Student: The target is a nucleotidyltransferase domain-containing protein from Arcicella.

Target sequence: MVDKAFIIKDFTETMKNHYGDRLSKIILYGSYARGDFNEESDIDFLVLLNDEEVRTSKEILNTYKLLYHLTLENNIEISLSAASQKKYELATKAFYRFIKNEGITVYE

Starting nanobody, numbered sequentially: EVQLVESGGGQVETGGSLRLSCQASGSTSSIFRMAWFRQRPGKEREFVATIRFSDDSTTYGSSVKGRFTISRDNAKSTVYLQMNSLKPEDTAVYYCYARTYYDDSWGQGTQVTVSS

Tutor: Every structure and binding outcome here comes from computation rather than experiment.

Student: R99V: keep or toss, binding-wise?

Tutor: Toss; predicted binding worsens sharply. The binder's Arg99, in CDR3, lies against the target's His69 and forms a salt bridge with Glu73. Valine is short and uncharged, and no reliable pose emerges, so that charge pair may be an anchor.

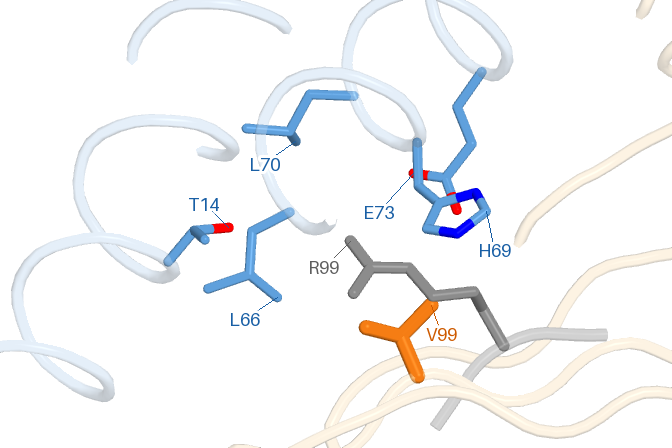
R99V near target Thr14, Leu66, His69, Leu70 and Glu73, with the old side chain gray, the new one orange and target residues blue. In every panel, a dashed line is a polar contact in that particular model; the text counts only contacts that most of the models share.

Student: How does S57K look for binding?

Tutor: Poor; predicted binding deteriorates badly. Ser57 in CDR2 touches the target's Phe6, and with lysine the complex has no dependable arrangement. A long, charged chain may fit poorly beside that ring.

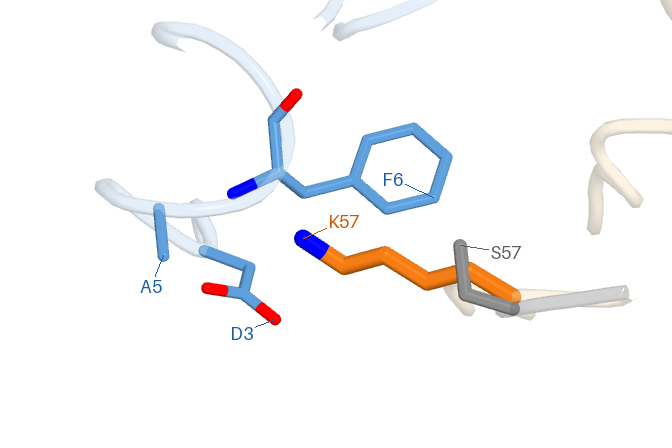
S57K overlaid on the earlier pose, near target Asp3, Ala5 and Phe6.

Student: Summarise the binding consequence of R52F+Y101R.

Tutor: Enhanced binding is predicted, making this the parent sequence. In CDR2, Arg52 pairs with the target's Asp10 and hydrogen-bonds to its Phe6 backbone, but sits close to the like-charged Lys9. Phe52 avoids that repulsion and lies across Phe6, Lys9, Asp10 and Glu13.

In CDR3, Tyr101 touches the target's Asn17, His18 and Leu66, whereas Arg101 concentrates on Asn17, swapping a backbone hydrogen bond to His18 for one to Asn17. The binder's Phe32 also settles onto Glu13, Thr14 and Asn17, while some contacts elsewhere disappear. Neither substitution can take the credit alone.

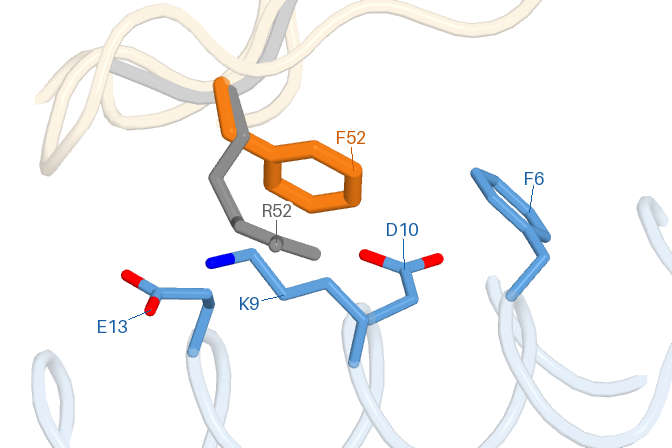
R52F near target Phe6, Lys9, Asp10 and Glu13, with the old binder overlaid on the new pose.

Student: How would binding shift with R99T?

Tutor: It is predicted to weaken. In the new parent, Arg99 bridges the target's Asp10 and Glu73. Threonine merely touches Leu66, and the pose shifts: the binder's Arg33 trades its Glu73 salt bridge for contact with His69, and Phe52 leaves the target's Phe6. Arg99 seems to hold its neighbours in place.

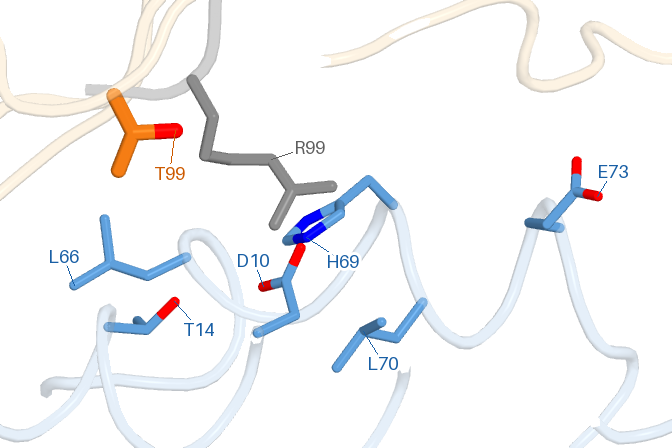
R99T near target Asp10, Thr14, Leu66, His69, Leu70 and Glu73.

Student: True or false: F32T+F52R binds less tightly than the parent sequence.

Tutor: True, far less tightly by prediction, with no credible pose. Both rings covering the target's helix from Phe6 to Asn17 are gone, one from CDR1 and one from CDR2. Arg52 is compatible with a pose in the starting design, so its return may not be the whole explanation.

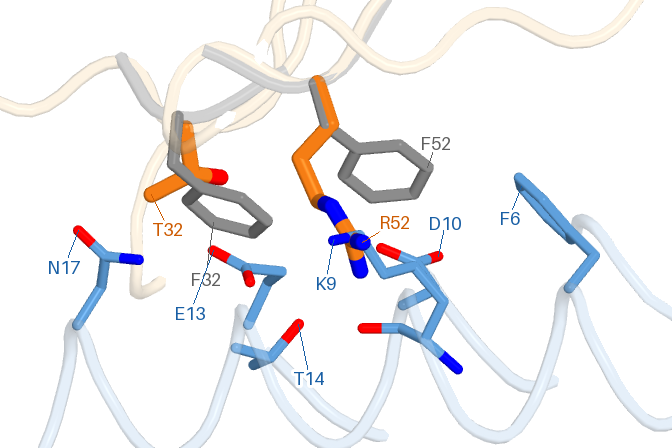
F32T+F52R overlaid on the earlier pose, near target Phe6, Lys9, Asp10, Glu13, Thr14 and Asn17.

Student: Keep or toss S54Y?

Tutor: Toss; modelled binding falls steeply. Ser54 in CDR2 hydrogen-bonds to the target's Glu13. Tyrosine carries its hydroxyl much farther out, probably too far to replace that bond, and the nanobody finds no settled position.

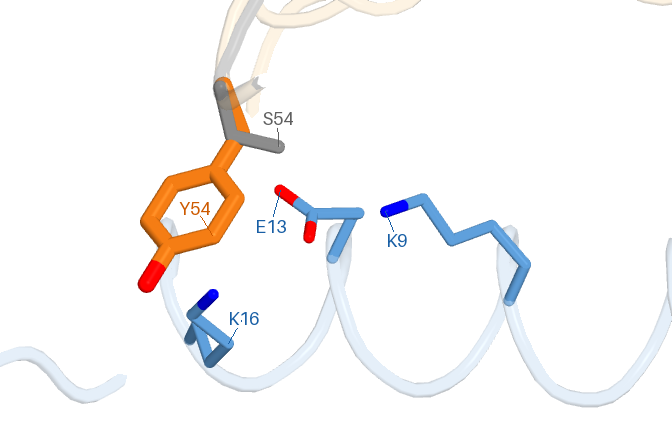
S54Y overlaid on the earlier pose, near target Lys9, Glu13 and Lys16.

Student: How does R33Y look?

Tutor: Very poor, with much weaker predicted binding. Arg33 in CDR1 forms salt bridges with the target's Asp10 and Glu73, which lie on separate helices. Neutral tyrosine cannot balance those acids, which may be why no clear docking remains.

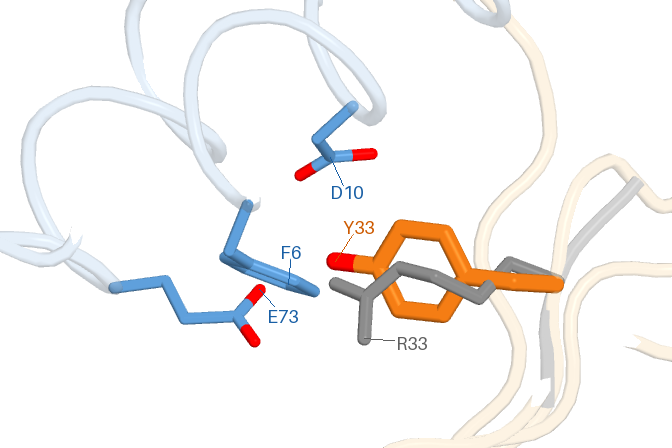
R33Y overlaid on the earlier pose, near target Phe6, Asp10 and Glu73.

Student: Sum up the consequence of R99L+D103L.

Tutor: Greatly reduced binding is predicted, without a trustworthy pose. The leucines remove Arg99's salt bridges to the target's Asp10 and Glu73, and Asp103's to its Lys65. The other Arg99 mutants suggest that the first loss could suffice.

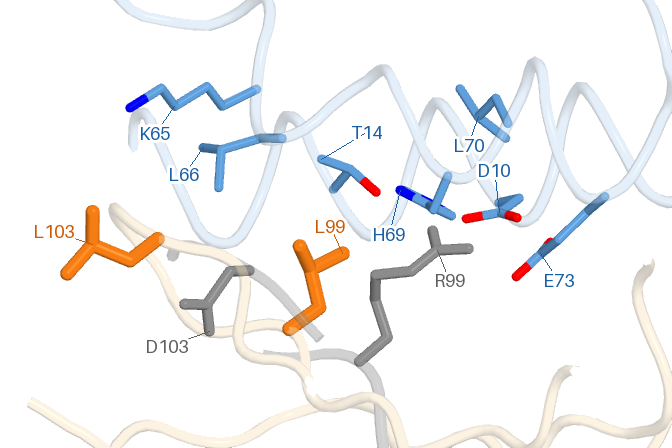
R99L+D103L near target Asp10, Thr14, Lys65, Leu66, His69, Leu70 and Glu73.

Student: What would R33G+D104E do to binding?

Tutor: It would be expected to weaken greatly, and the placement becomes uncertain. Glycine strips away Arg33's salt bridges, while glutamate lengthens Asp104, a CDR3 residue hydrogen-bonded to the target's His69. I suspect the missing arginine, but the effects are not separated.

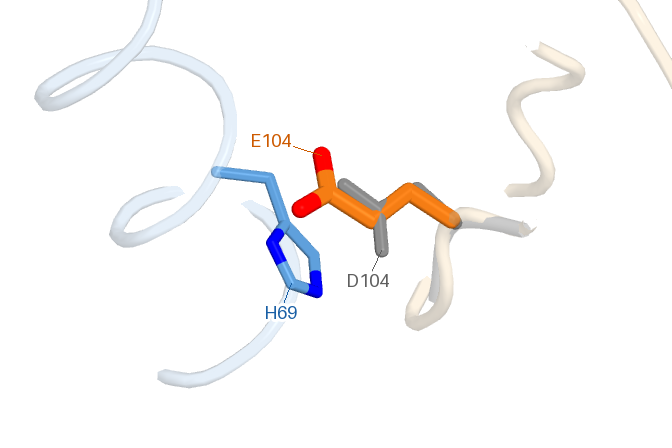
D104E overlaid on the earlier pose, near target His69.

Student: True or false: R33Y+D103K binds less tightly than the parent.

Tutor: True; predicted binding is far weaker, with no stable pose. Lys103 puts a positive charge where aspartate pairs with the target's Lys65. R33Y alone already does comparable damage, though, so we learn only that this charge reversal does not rescue it.

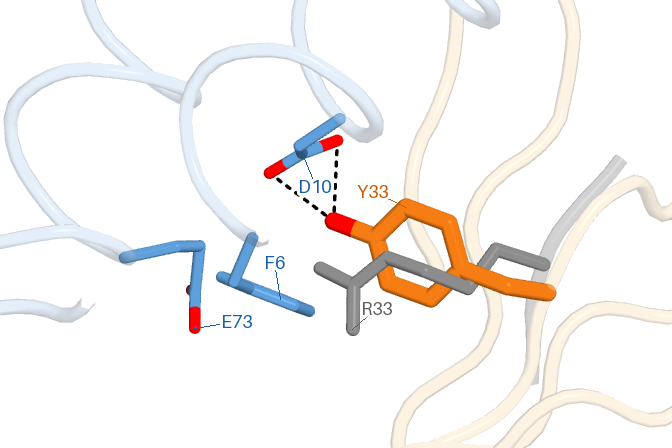
R33Y near target Phe6, Asp10 and Glu73.

Student: F52L+D104E: keep or toss?

Tutor: Toss; computed binding worsens greatly, leaving no convincing pose. Leucine is hydrophobic but lacks the flat face that Phe52 lays along the target's helix. Glu104 may also disturb the bond to its His69, so either could be responsible.

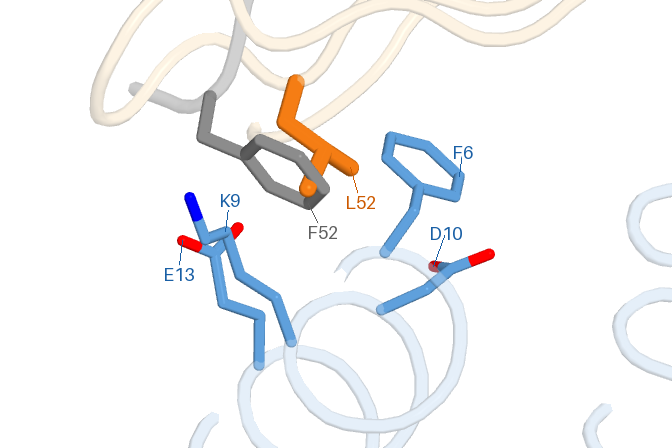
F52L near target Phe6, Lys9, Asp10 and Glu13.

Student: How does F52D look for binding?

Tutor: Poor; predicted binding drops heavily and the docking is unresolved. Aspartate might pair with the target's Lys9, but it sacrifices the ring's packing and brings negative charge near Asp10 and Glu13.

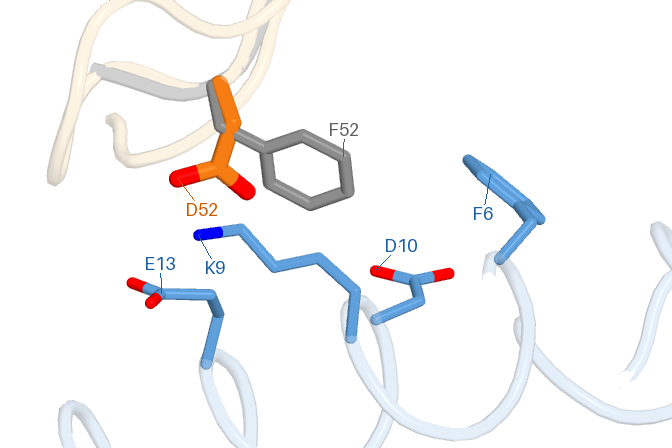
F52D overlaid on the earlier pose, near target Phe6, Lys9, Asp10 and Glu13.

Student: Summarise the effect of D104P.

Tutor: Enhanced predicted binding, so it joins the parent sequence. Proline keeps the contact with the target's His69 but loses the hydrogen bond, and the binder's Asp103 loses its salt bridge to Lys65. In exchange, the binder's Tyr97 touches and hydrogen-bonds to Glu73, and Arg99 gains a hydrogen bond to Thr14. Proline restricts the backbone, perhaps holding CDR3 in a shape that favors these contacts.

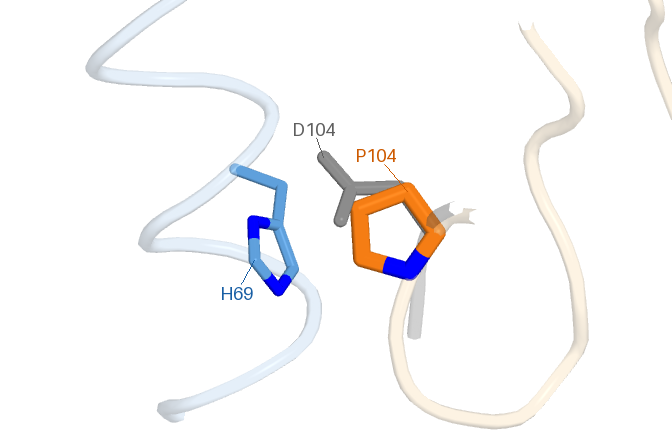
D104P near target His69.

Student: How would binding shift with F52K?

Tutor: It is predicted to weaken drastically, with no well-defined pose. Lysine could reach the target's Asp10 or Glu13, but it also approaches Lys9 and offers no ring to Phe6. With aspartate also faring badly, this site seems to value packing above either charge.

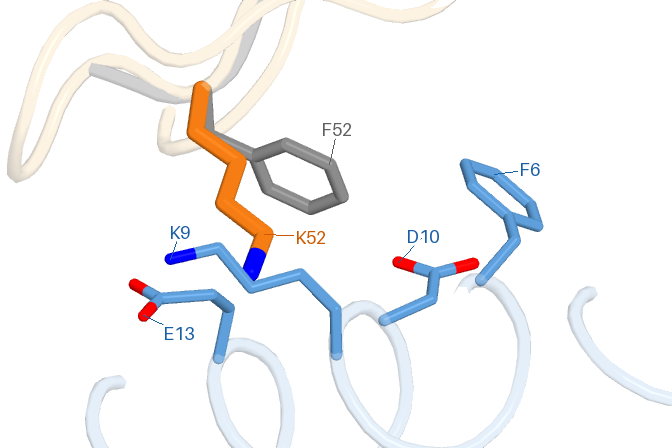
F52K overlaid on the earlier pose, near target Phe6, Lys9, Asp10 and Glu13.

Student: True or false: R99Y binds less tightly than the parent.

Tutor: True, and by a wide predicted margin; no reliable complex forms. Arg99 now engages the target's Asp10, Glu73 and Thr14. Tyrosine offers size and a hydrogen-bonding group, so positive charge is probably the missing ingredient, as with valine, threonine and leucine.

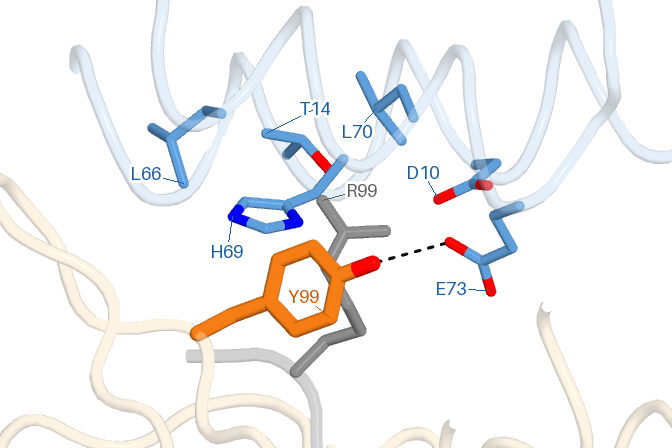
R99Y near target Asp10, Thr14, Leu66, His69, Leu70 and Glu73.

Student: Is R33S a keep or a toss?

Tutor: Toss; predicted binding is much worse and the pose is undetermined. Serine has neither the reach nor the charge to bridge the target's Asp10 and Glu73. Small and large neutral replacements both suffer here, again pointing to charge.

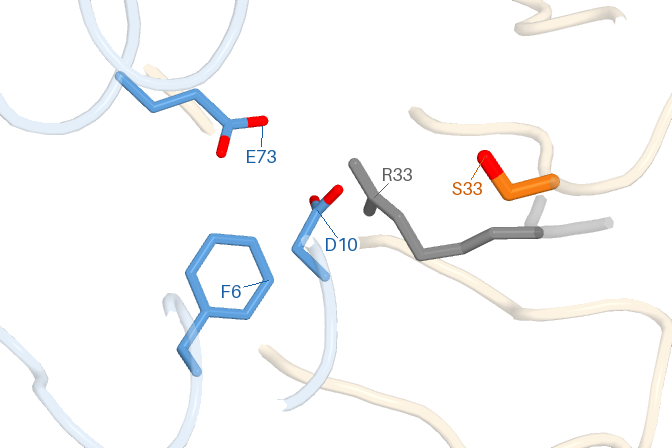
R33S near target Phe6, Asp10 and Glu73.

Student: How does S54G look?

Tutor: Poor; modelled binding deteriorates greatly. Glycine loses the hydrogen bond to the target's Glu13 and makes no lasting contact, while the binder's Thr59 comes off Phe6. Together with the tyrosine mutant, this suggests that a short, well-placed hydroxyl matters.

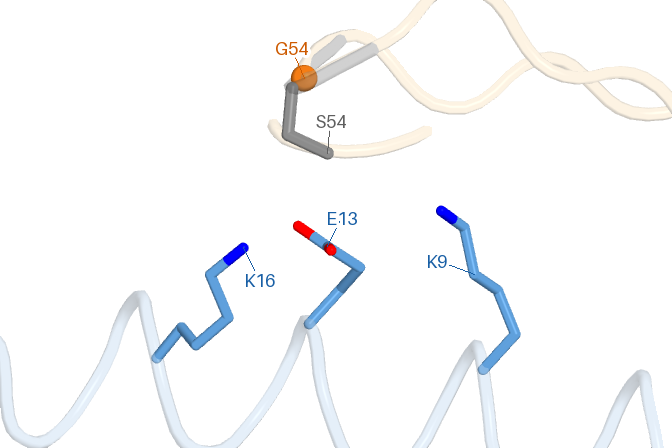
S54G near target Lys9, Glu13 and Lys16.

Student: Summarise the binding consequence of T59W.

Tutor: Enhanced binding is predicted, and the substitution is kept. Thr59 in CDR2 touches only the target's Phe6, whereas tryptophan spreads over Ala5, Phe6 and Lys9. Its broad ring probably buries more of this surface, including the lysine's hydrocarbon stem.

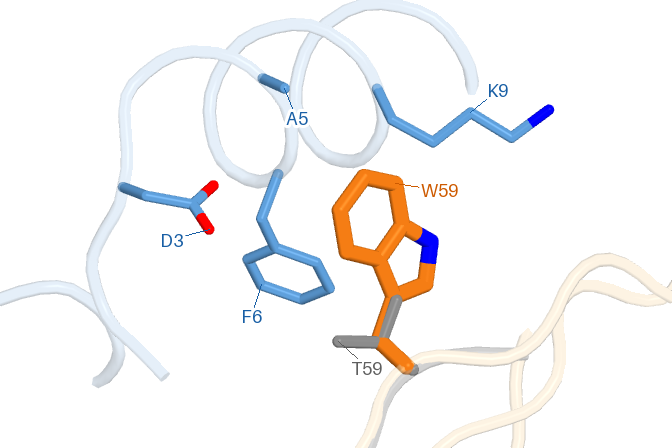
T59W near target Asp3, Ala5, Phe6 and Lys9.

Student: Which design comes out best overall?

Tutor: The one carrying R52F+T59W+Y101R+D104P, which has a confidently modelled interface and far better predicted binding than the starting nanobody.

Final sequence: EVQLVESGGGQVETGGSLRLSCQASGSTSSIFRMAWFRQRPGKEREFVATIFFSDDSTWYGSSVKGRFTISRDNAKSTVYLQMNSLKPEDTAVYYCYARTRYDPSWGQGTQVTVSS

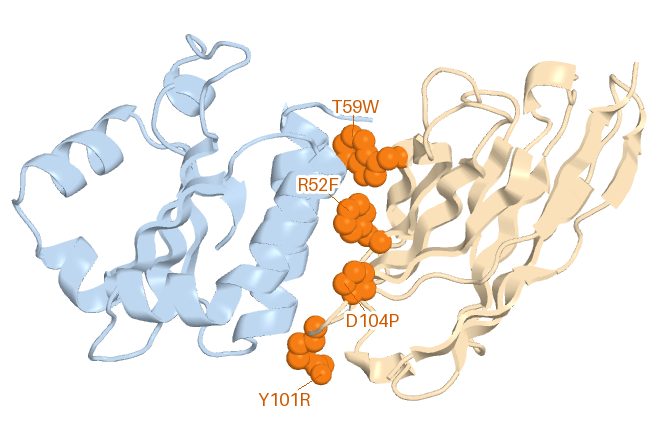
The whole final complex, with the target pale blue, the binder pale orange and side chains that differ from the start as orange spheres.

Student: What does this target want from a binder?

Tutor: The predictions favor long, positive side chains at binder positions 33 and 99, where arginines both engage the target's Asp10 and Glu73. They also favor aromatic cover along the target's first helix: Trp59 over Ala5, Phe6 and Lys9, Phe52 from Phe6 to Glu13, and Phe32 from Glu13 to Asn17, although Phe32 is never changed alone.

Around that core, they favor the small Ser54 bonding to the target's Glu13, and Pro104 against its His69, with the binder's Tyr97 reaching Glu73. The binder's Asp55 pairs with Lys9 and its Arg101 touches Asn17, but their individual worth is untested.

The changes to avoid, by these predictions, are neutral residues at 33 or 99, a charge in place of the ring at 52, lysine at 57, and either removing or greatly enlarging the side chain at 54.